# Exploring a nanobody's interface with an ASCH domain

The target is an ASCH domain-containing protein from Xanthocytophaga.

Target sequence: MILTFSKPEFIDKITQGSKIHTIRQDFSNRWKPGRKIDFWLGNPRHTTSHPYAFNQAVCHGTEYIAITRSSEHKVGYVVTVSQDGTTWKLLTPAQTRQLAHNDGLTTEEFYCWFLTDSENFFGKIIHWTQHRYSN

Starting nanobody, numbered sequentially like the target: QVQLVESGGGLVQAGGSLRLSCTASGRTVTYYFMAWFRQAPGKEREFLATVFAAYGEPYYMDSVKGRFTISRDKGKNTVYLQMDSLKPEDTAVYYCTALTYDEDYTTYWGQGTQVTVSS

Folding the sequences together gives this model.
């Protein structure tokens, strides 16, 4: 299955192991343990953008994630995570910074990426390592 | 103690509609979000839709997008699931859940309501 990225800097971060997951809505529920991942820069269905595959991995599973703007936090948002939606964990500010870093973003970039046009985001962390936040 | 109570389940013909509701009872709590899940016999529990307390658009899984509508009534601590164009494949126990801000982000679950869609 294909994961597409728009930021060229993710190529090196994925290859070097500093970006260890991605966050998507996954509303078709297609990402599961053992699923093969083909990493692409650009969308292969939009050939005029000259998309290309740059790496491969195996999905190690997913976690649910909810992200919400919060004026009560200096970073401007809060993050909760869950293994299967049955129980949820609030991340500390330190854990939130680590999650953003593991996604290849600064905490400020993470805010802009998920919350510029919305008060909240709901989706999944798609893992290709064993790292987890909800345990 | 907070309890979530689902209602509105039942038997309906394919192509029909049902409206599920879920009401929190007990002490007043501040919600982060409320959601619907379902579980068919022999299948894993499936997330369907969620709505946040904060302003914003609800989130839907593709299997129900365009057919189901989640909404909430802030004044009554109630969430609804309007289910239209029902299919036999929608037959399941439907569960309401809420994540609250208090008591260290506590999750509450309803007991479920049966929905059966006949062909």
């Amino acid at each position: 299955m294909i994961l597409t990225f728009s930021k060229p800097e993710f190529i090196d971060k994925i290859t070097q192991g500093s970006k260890i997951h991605t966050i998507r809505q996954d509303f078709s529920n297609r990402w599961k343990p053992g699923r093969k991942i083909d990493f692409w820069l650009g969308n292969p269905r939009h050939t005029t953008s000259h998309p290309y595959a740059f790496n491969q991995a195996v999905c190690h599973g997913t976690e649910y994630i909810a992200i919400t703007r919060s004026s009560e936090h200096k970073v401007g948002y809060v993050v909760t995570v869950s293994q299967d939606g049955t129980t949820w964990k609030l991340l500390t500010p330190a854990q939130t910074r680590q999650l953003a870093h593991n996604d290849g973003l600064t905490t400020e970039e993470f805010y802009c990426w998920f919350l510029t046009d919305s008060e909240n985001f709901f989706g999944k962390i798609i893992h290709w390592t064993q790292h987890r936040y909800s345990n | 103690q907070v309890q979530l109570v689902e209602s509105g389940g039942g038997l309906v013909q394919a192509g029909g509609s049902l409206r599920l509701s879920c009401t929190a009872s007990g002490r007043t709590v501040t919600y982060y979000f409320m959601a619907w899940f379902r579980q068919a016999p022999g299948k894993e529990r499936e997330f369907l839709a969620t709505v946040f307390a904060a302003y914003g658009e609800p989130y839907y899984m593709d299997s129900v997008k365009g057919r189901f509508t989640i909404s909430r009534d802030k004044g009554k601590n109630t969430v609804y699931l309007q289910m239209d164009s029902l299919k036999p494949e929608d037959t399941a126990v439907y569960y309401c859940t809420a994540l609250t801000y208090d008591e260290d982000y506590t999750t509450y679950w309803g007991q479920g309501t049966q929905v059966t869609v006949s062909s």

Every structure and outcome here comes from computational prediction, with no affinity measured.

## 1. Y32A

In the Y32A variant, the predicted interaction with the target is greatly weakened. Y32, in the binder's CDR1, lies against target strand residues T68 and T80 and hydrogen-bonds to T68 and the A66 backbone. With alanine, no reliable complex emerges, probably because a methyl group cannot cover that surface. The starting design remains the baseline.

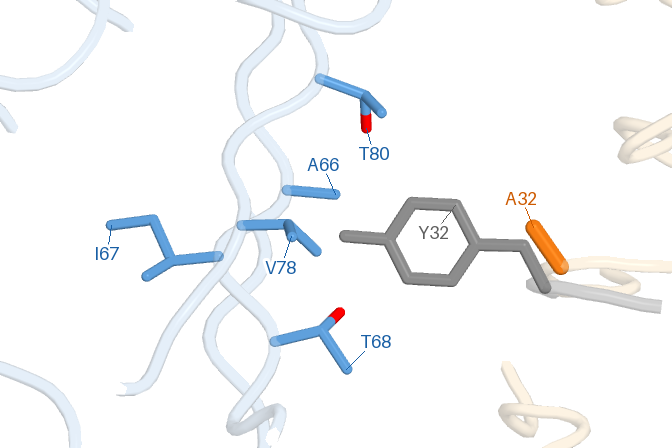
Y32A beside target A66, T68 and T80, with the old side chain in gray, the new one in orange and target residues in blue. These views use one predicted model apiece and draw its polar contacts as dashes; the discussion ignores those that don't recur across predictions.

## 2. Y55R, Y59F and L99Y

These replacements render the binder less potent in the prediction, and none is kept. In CDR2, Y59F still touches target F27 and F122 but loses Q25, F121 and the hydrogen bonds to the N120 and F122 backbone. Y55R gains a backbone hydrogen bond to target N120, while L99Y in CDR3 retains target T80 and W88. The missing hydroxyl at 59 is a plausible cause, though it is not tested alone.

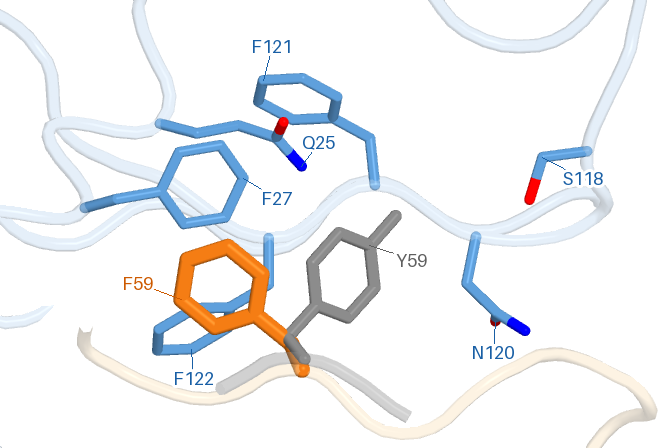
Y59F with target Q25, F27, N120, F121 and F122.

## 3. Y32D

Against the target, the Y32D form is predicted to perform far worse than the baseline, and it is dropped. Again the complex has no dependable arrangement. Aspartate can accept hydrogen bonds, but it is short and charged, and seems a poor substitute for a ring resting on target T68 and T80.

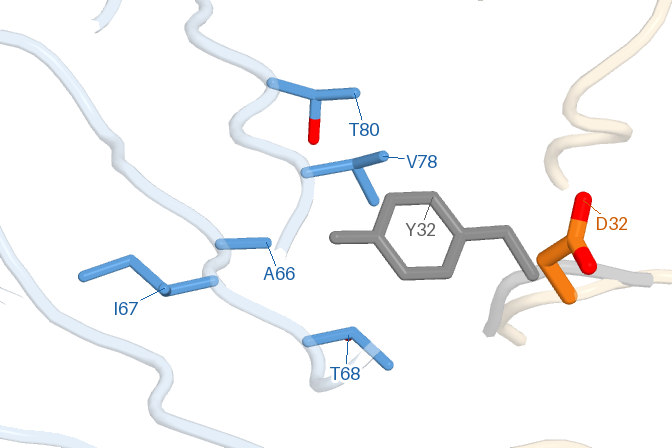
Y32D, laid onto the earlier design's pose, near target A66, T68 and T80.

## 4. Y32M, G56T and E57H

In this variant, the modelled interaction is preserved, and the baseline stays. Methionine keeps contact with target T68 without the tyrosine's hydrogen bonds, hinting that a long nonpolar side chain can sometimes stand in at 32. Neither new CDR2 residue holds a steady contact. Elsewhere, binder F37 and F47 pick up target Y64 and F27, respectively, while binder M61 loses F27 and Y59 loses its bond to the F122 backbone. These changes may offset one another.

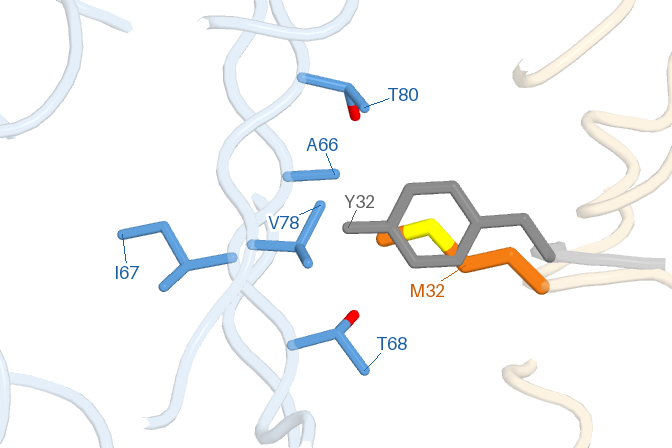
Y32M beside target A66, T68, V78 and T80.

## 5. E57T

E57T leaves the binder neither more nor less potent in the prediction, and it is not adopted. Neither glutamate nor threonine at this CDR2 position engages the target consistently, which may explain why removing the charge matters so little.

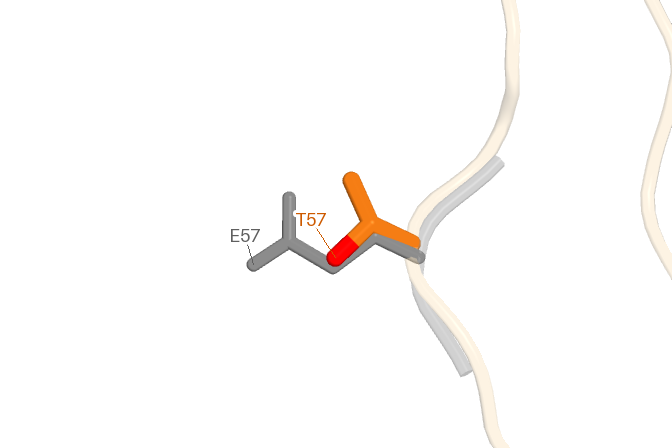
E57T, with no target residue close enough to be drawn.

## 6. A54S, E103P and Y105A

This form is predicted to perform better than the baseline and takes its place. In CDR2, A54 only grazes target E119 and N120, whereas serine hydrogen-bonds to N120, and neighboring Y55 gains a backbone bond to the same residue. In CDR3, Y105A trades target T80 and L90 for K89, and binder Y101 takes up L90. Position 103 has no stable contact before or after. Binder Y59 loses its bond to the target F122 backbone, and M61 loses N29. A small hydroxyl seems well suited to N120's amide, but the gain belongs to the three replacements together.

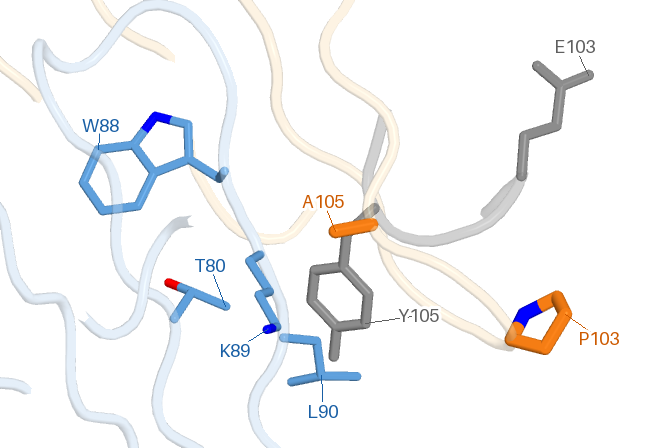
Y105A and E103P with target T80, W88, K89 and L90.

## 7. G56A

In the G56A variant, the computed interaction is weakened, so glycine stays. The added methyl turns a glancing contact with target N120 into direct packing, but binder Y55 loses its backbone hydrogen bond to N120 and Y59 stops packing there. The methyl may disturb the local fit of CDR2. Threonine was tolerated here in variant 4, with different neighbors, so the need for glycine probably depends on context.

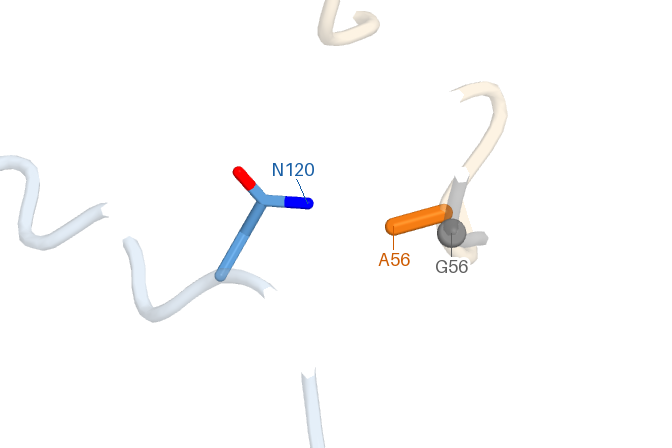
G56A next to target N120.

## 8. F52Y

F52Y renders the binder much less potent by prediction, and it is discarded. In CDR2, F52 nestles against target A66, N120 and F122, and with tyrosine no credible complex is found. With the surrounding binder residues unchanged, this snug site may have no room or partner for an added hydroxyl.

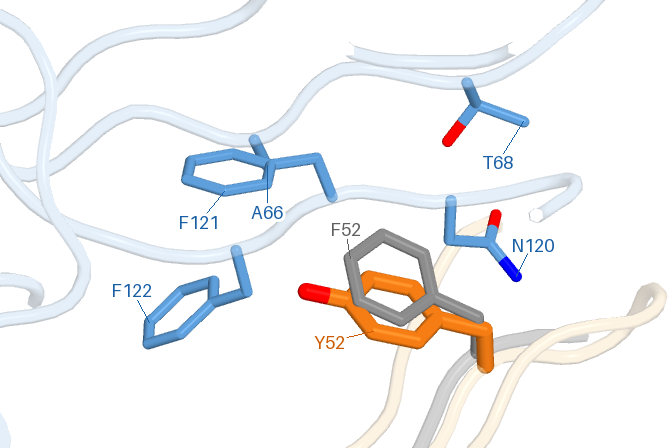
F52Y, laid onto the earlier design's pose, near target A66, N120 and F122.

## 9. Y32Q

The Y32Q form is expected to perform far worse than the baseline and is set aside. Glutamine keeps a hydrogen bond to target T68, but loses the bond to the A66 backbone and the packing on T68, V78 and T80. Binder Y101 also loses target L90, while F33 gains A66. Given methionine's showing in variant 4, nonpolar coverage seems to matter more here than the bond to T68.

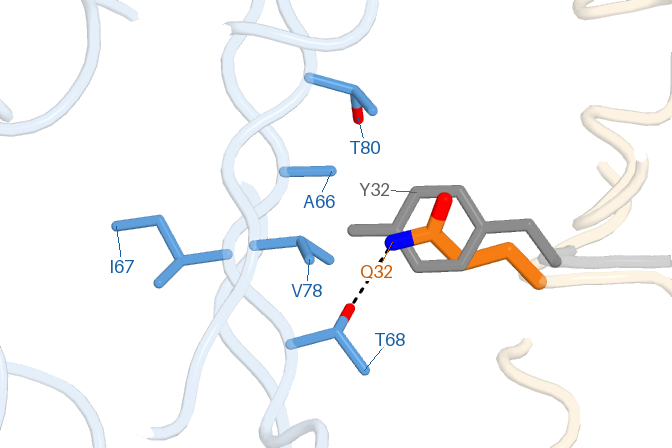
Y32Q with target A66, T68, V78 and T80.

## 10. L99V

In the L99V variant, the predicted interaction is strengthened, making this the new baseline. The shorter CDR3 side chain gives up target T80 but stays on W88, while binder F33 gains target A66 and A105 reaches L90. A compact hydrophobic residue may let its neighbors settle more closely around the tryptophan.

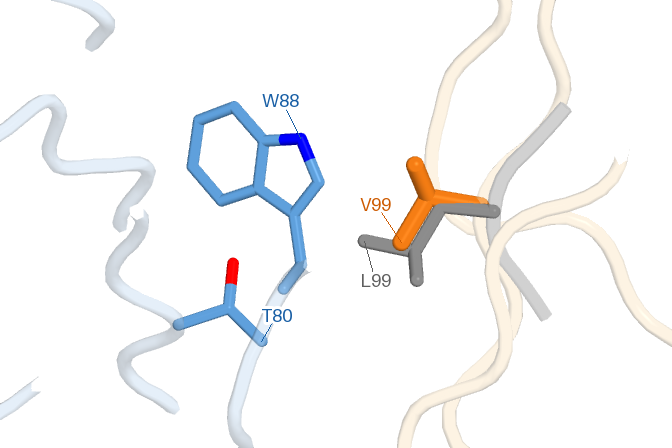
L99V beside target T80 and W88.

## 11. P58A

P58A renders the binder more potent in the prediction and is carried forward. Neither residue has a lasting target contact, so the effect is probably indirect: removing proline's backbone constraint may let CDR2 adjust. The backbone hydrogen bond to target N120 passes from binder Y55 to S54, and Y55 now rests on target E119. Binder F37 also gains target T86, while Y59 loses F121.

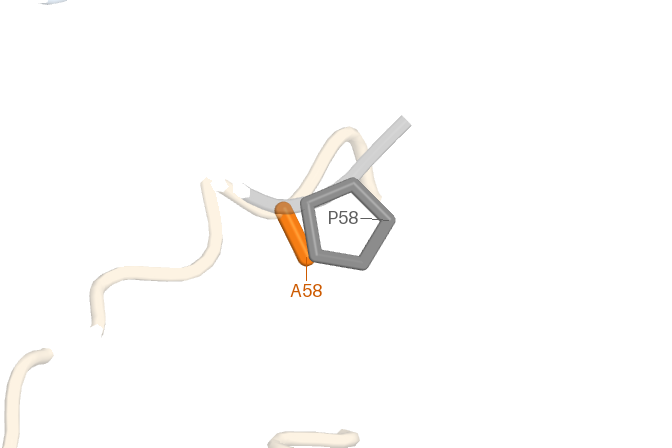
P58A, with no target residue near enough to be shown.

## 12. E57T

On this baseline, the E57T form is predicted to perform on a par with its parent, and it is not kept. Unlike in variant 5, E57 now engages the target, hydrogen-bonding to N120 and to the backbone of E119 and N120. Threonine keeps only the side-chain bond to N120, and binder F37 loses target T86. New packing of binder Y59 on target N120 and F121 may compensate.

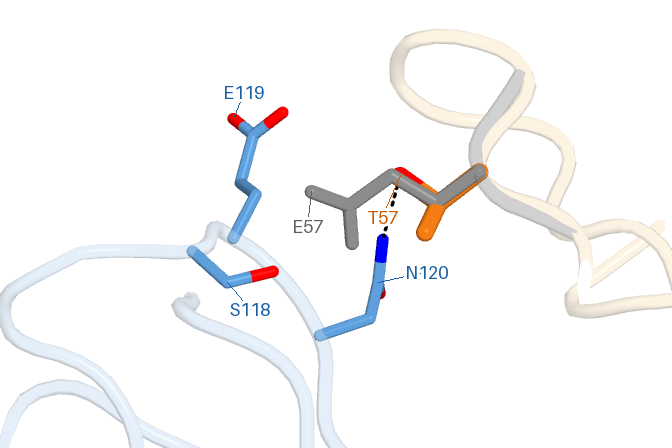
E57T with target S118, E119 and N120.

## 13. F52W

In the F52W variant, the modelled interaction is weakened, so phenylalanine stays. Tryptophan keeps the packing on target A66, N120 and F122 and adds hydrogen bonds to T68 and N120. However, binder Y32 loses its bond to the A66 backbone, and S54 loses its backbone bond to N120. The larger ring appears to make its own contacts at its neighbors' expense.

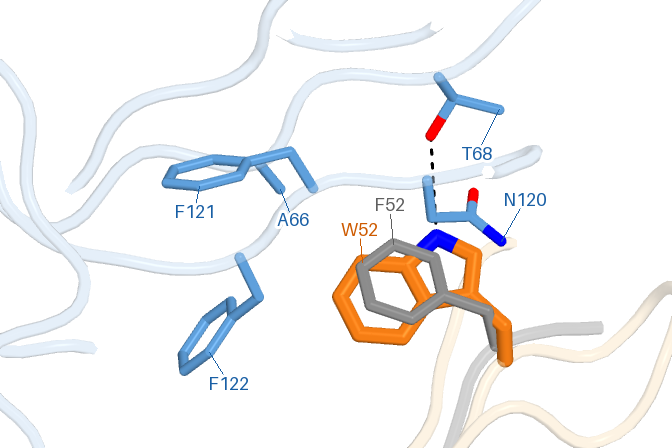
F52W among target A66, T68, N120 and F122.

## 14. D102T

D102T makes no real difference to predicted potency, and the baseline stands. This CDR3 position has no persistent target contact with either side chain, so its charge seems to contribute little.

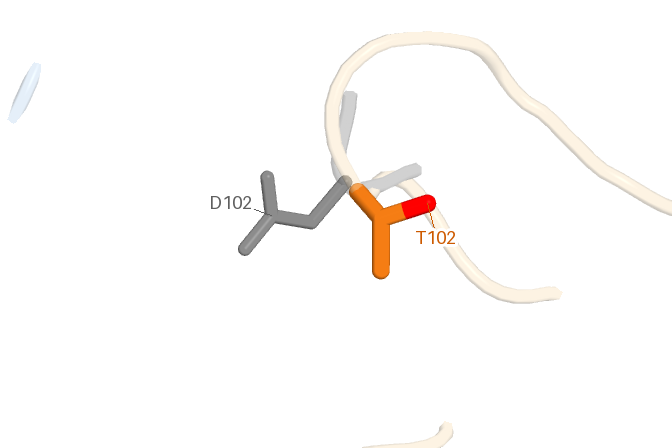
D102T, with no target residue within drawing range.

## 15. F52I, Y101F and T107I

This form is computed to perform far worse than the baseline and is rejected. No trustworthy complex is obtained. Isoleucine at 52 removes the flat ring that meets target A66, N120 and F122. In CDR3, Y101F alters a residue lying on target V78 and L90, and T107I alters one that touches T87 and hydrogen-bonds to the W88 backbone. The sensitivity of position 52 makes it a suspect, but the three effects cannot be separated.

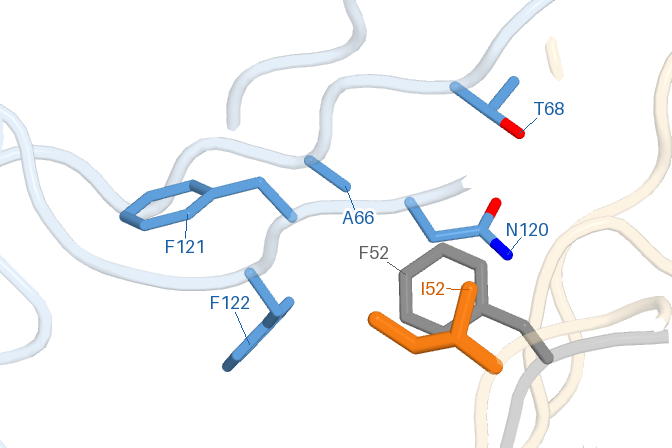
F52I near target A66, N120 and F122.

## 16. F52Y, S54R and T107S

In this variant, the predicted interaction is preserved, and the baseline is unchanged. Y52 packs only on target N120, R54 gives up serine's contacts with E119 and N120, and binder E57 and Y59 lose their bonds to the N120 backbone. Meanwhile, S107 keeps its bond to the target W88 backbone and packs on that residue, as does binder T106. Binder R45 gains target T86, and P103 replaces Y101 on L90. Grip on this target loop may offset the CDR2 losses, allowing a tyrosine that fares badly alone.

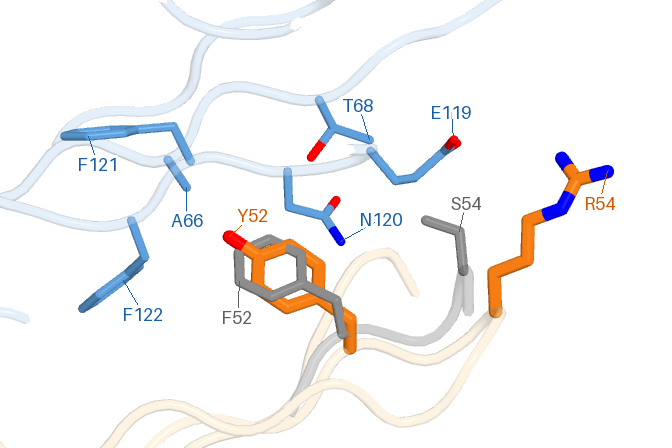
F52Y and S54R with target A66, E119, N120 and F122.

## 17. Y32M, S54P and E57T

These replacements render the binder far less potent in the prediction, and none is retained. The binder shifts on the target. M32 has no steady contact, P54 loses the bonds to target N120 and merely brushes W88, and T57 touches N120 without hydrogen bonding. Binder F47 also loses target Y64, and Y101 loses V78 and L90. Y32M and E57T have been tolerated before, so suspicion falls on proline, which lacks both serine's hydroxyl and a backbone NH, or on the combination.

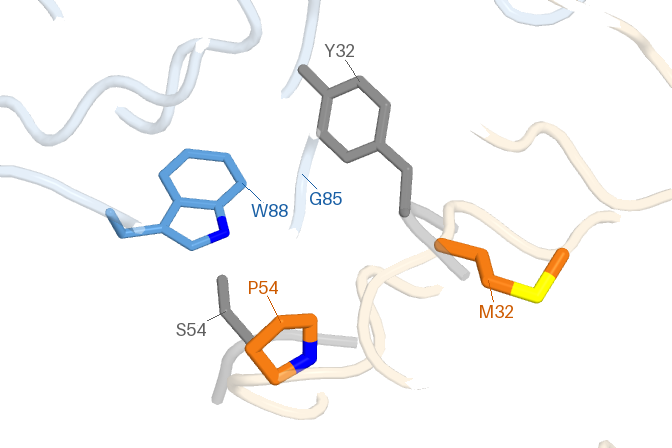
Y32M and S54P with target G85 and W88, the old binder laid onto the new pose.

## 18. A53W, E57T and Y101A

This form is predicted to perform better than the baseline, and all three replacements are kept. W53 in CDR2 makes no regular target contact, and T57 keeps a hydrogen bond to target N120 while losing glutamate's bonds to the backbone. Y101A vacates target V78 and L90, and binder Y32 moves onto them, leaving T68 and its bond to the A66 backbone. Binder Y59 regains target F121. E57T alone is neutral, so the other replacements probably matter, perhaps by making room for Y32, but the contacts do not settle the cause.

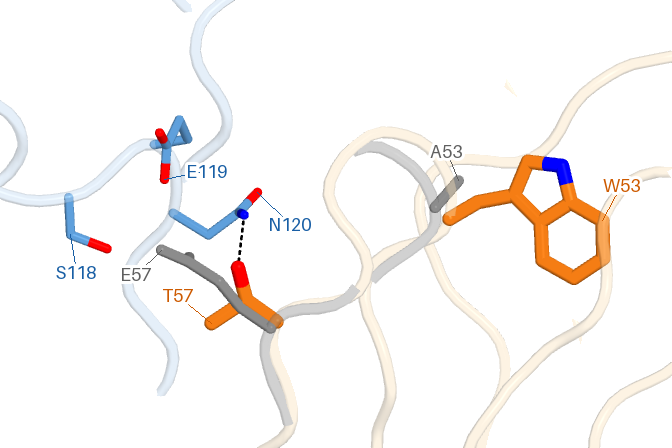
E57T and A53W with target S118, E119 and N120.

## What this target wants

Variant 18 is the best design overall, with a confidently modelled interface and a predicted interaction far better than the starting design's. It carries A53W, A54S, E57T, P58A, L99V, Y101A, E103P and Y105A.

Final sequence: QVQLVESGGGLVQAGGSLRLSCTASGRTVTYYFMAWFRQAPGKEREFLATVFWSYGTAYYMDSVKGRFTISRDKGKNTVYLQMDSLKPEDTAVYYCTAVTADPDATTYWGQGTQVTVSS

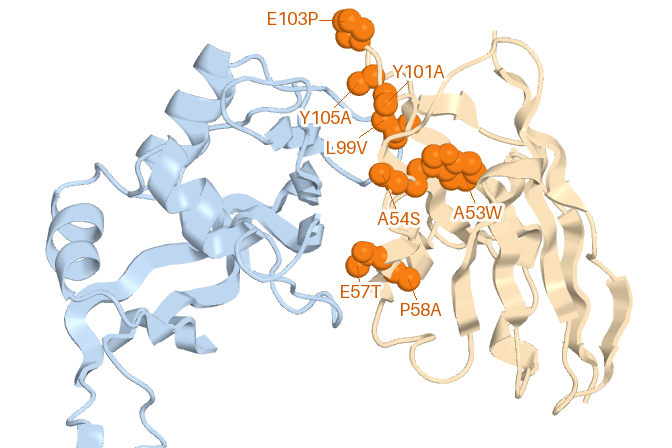
The final complex, with the target in pale blue, the binder in pale orange and side chains that differ from the start as orange spheres.

The predictions favor aromatic coverage of the target's strands. Binder Y32 covers target V78, T80 and L90, and its bulk seems more important than its hydrogen bonds. Phenylalanine fits best at 52, against target A66, N120 and F122. Binder Y59 spans target F27, F121 and F122 and bonds to the N120 backbone. Binder F33 on target A66 and W88, and F47 on Y64 and F122, extend this surface, though neither is varied.

Near target N120, the favored designs have small polar residues at binder positions 54 and 57, glycine at 56 and alanine in place of proline at 58. Along the target loop from T86 to L90, they use compact CDR3 side chains, with binder V99 on W88 and A105 on L90, while binder T107 and W109 hydrogen-bond to the loop's backbone.

The predictions argue against alanine, aspartate or glutamine at 32, tryptophan or an unaccompanied tyrosine at 52, and alanine at 56. Phenylalanine at 59, isoleucine at 52 and proline at 54 also warrant caution, though each appears only in combination. Throughout, a new contact is worth weighing against what it costs the neighboring residues.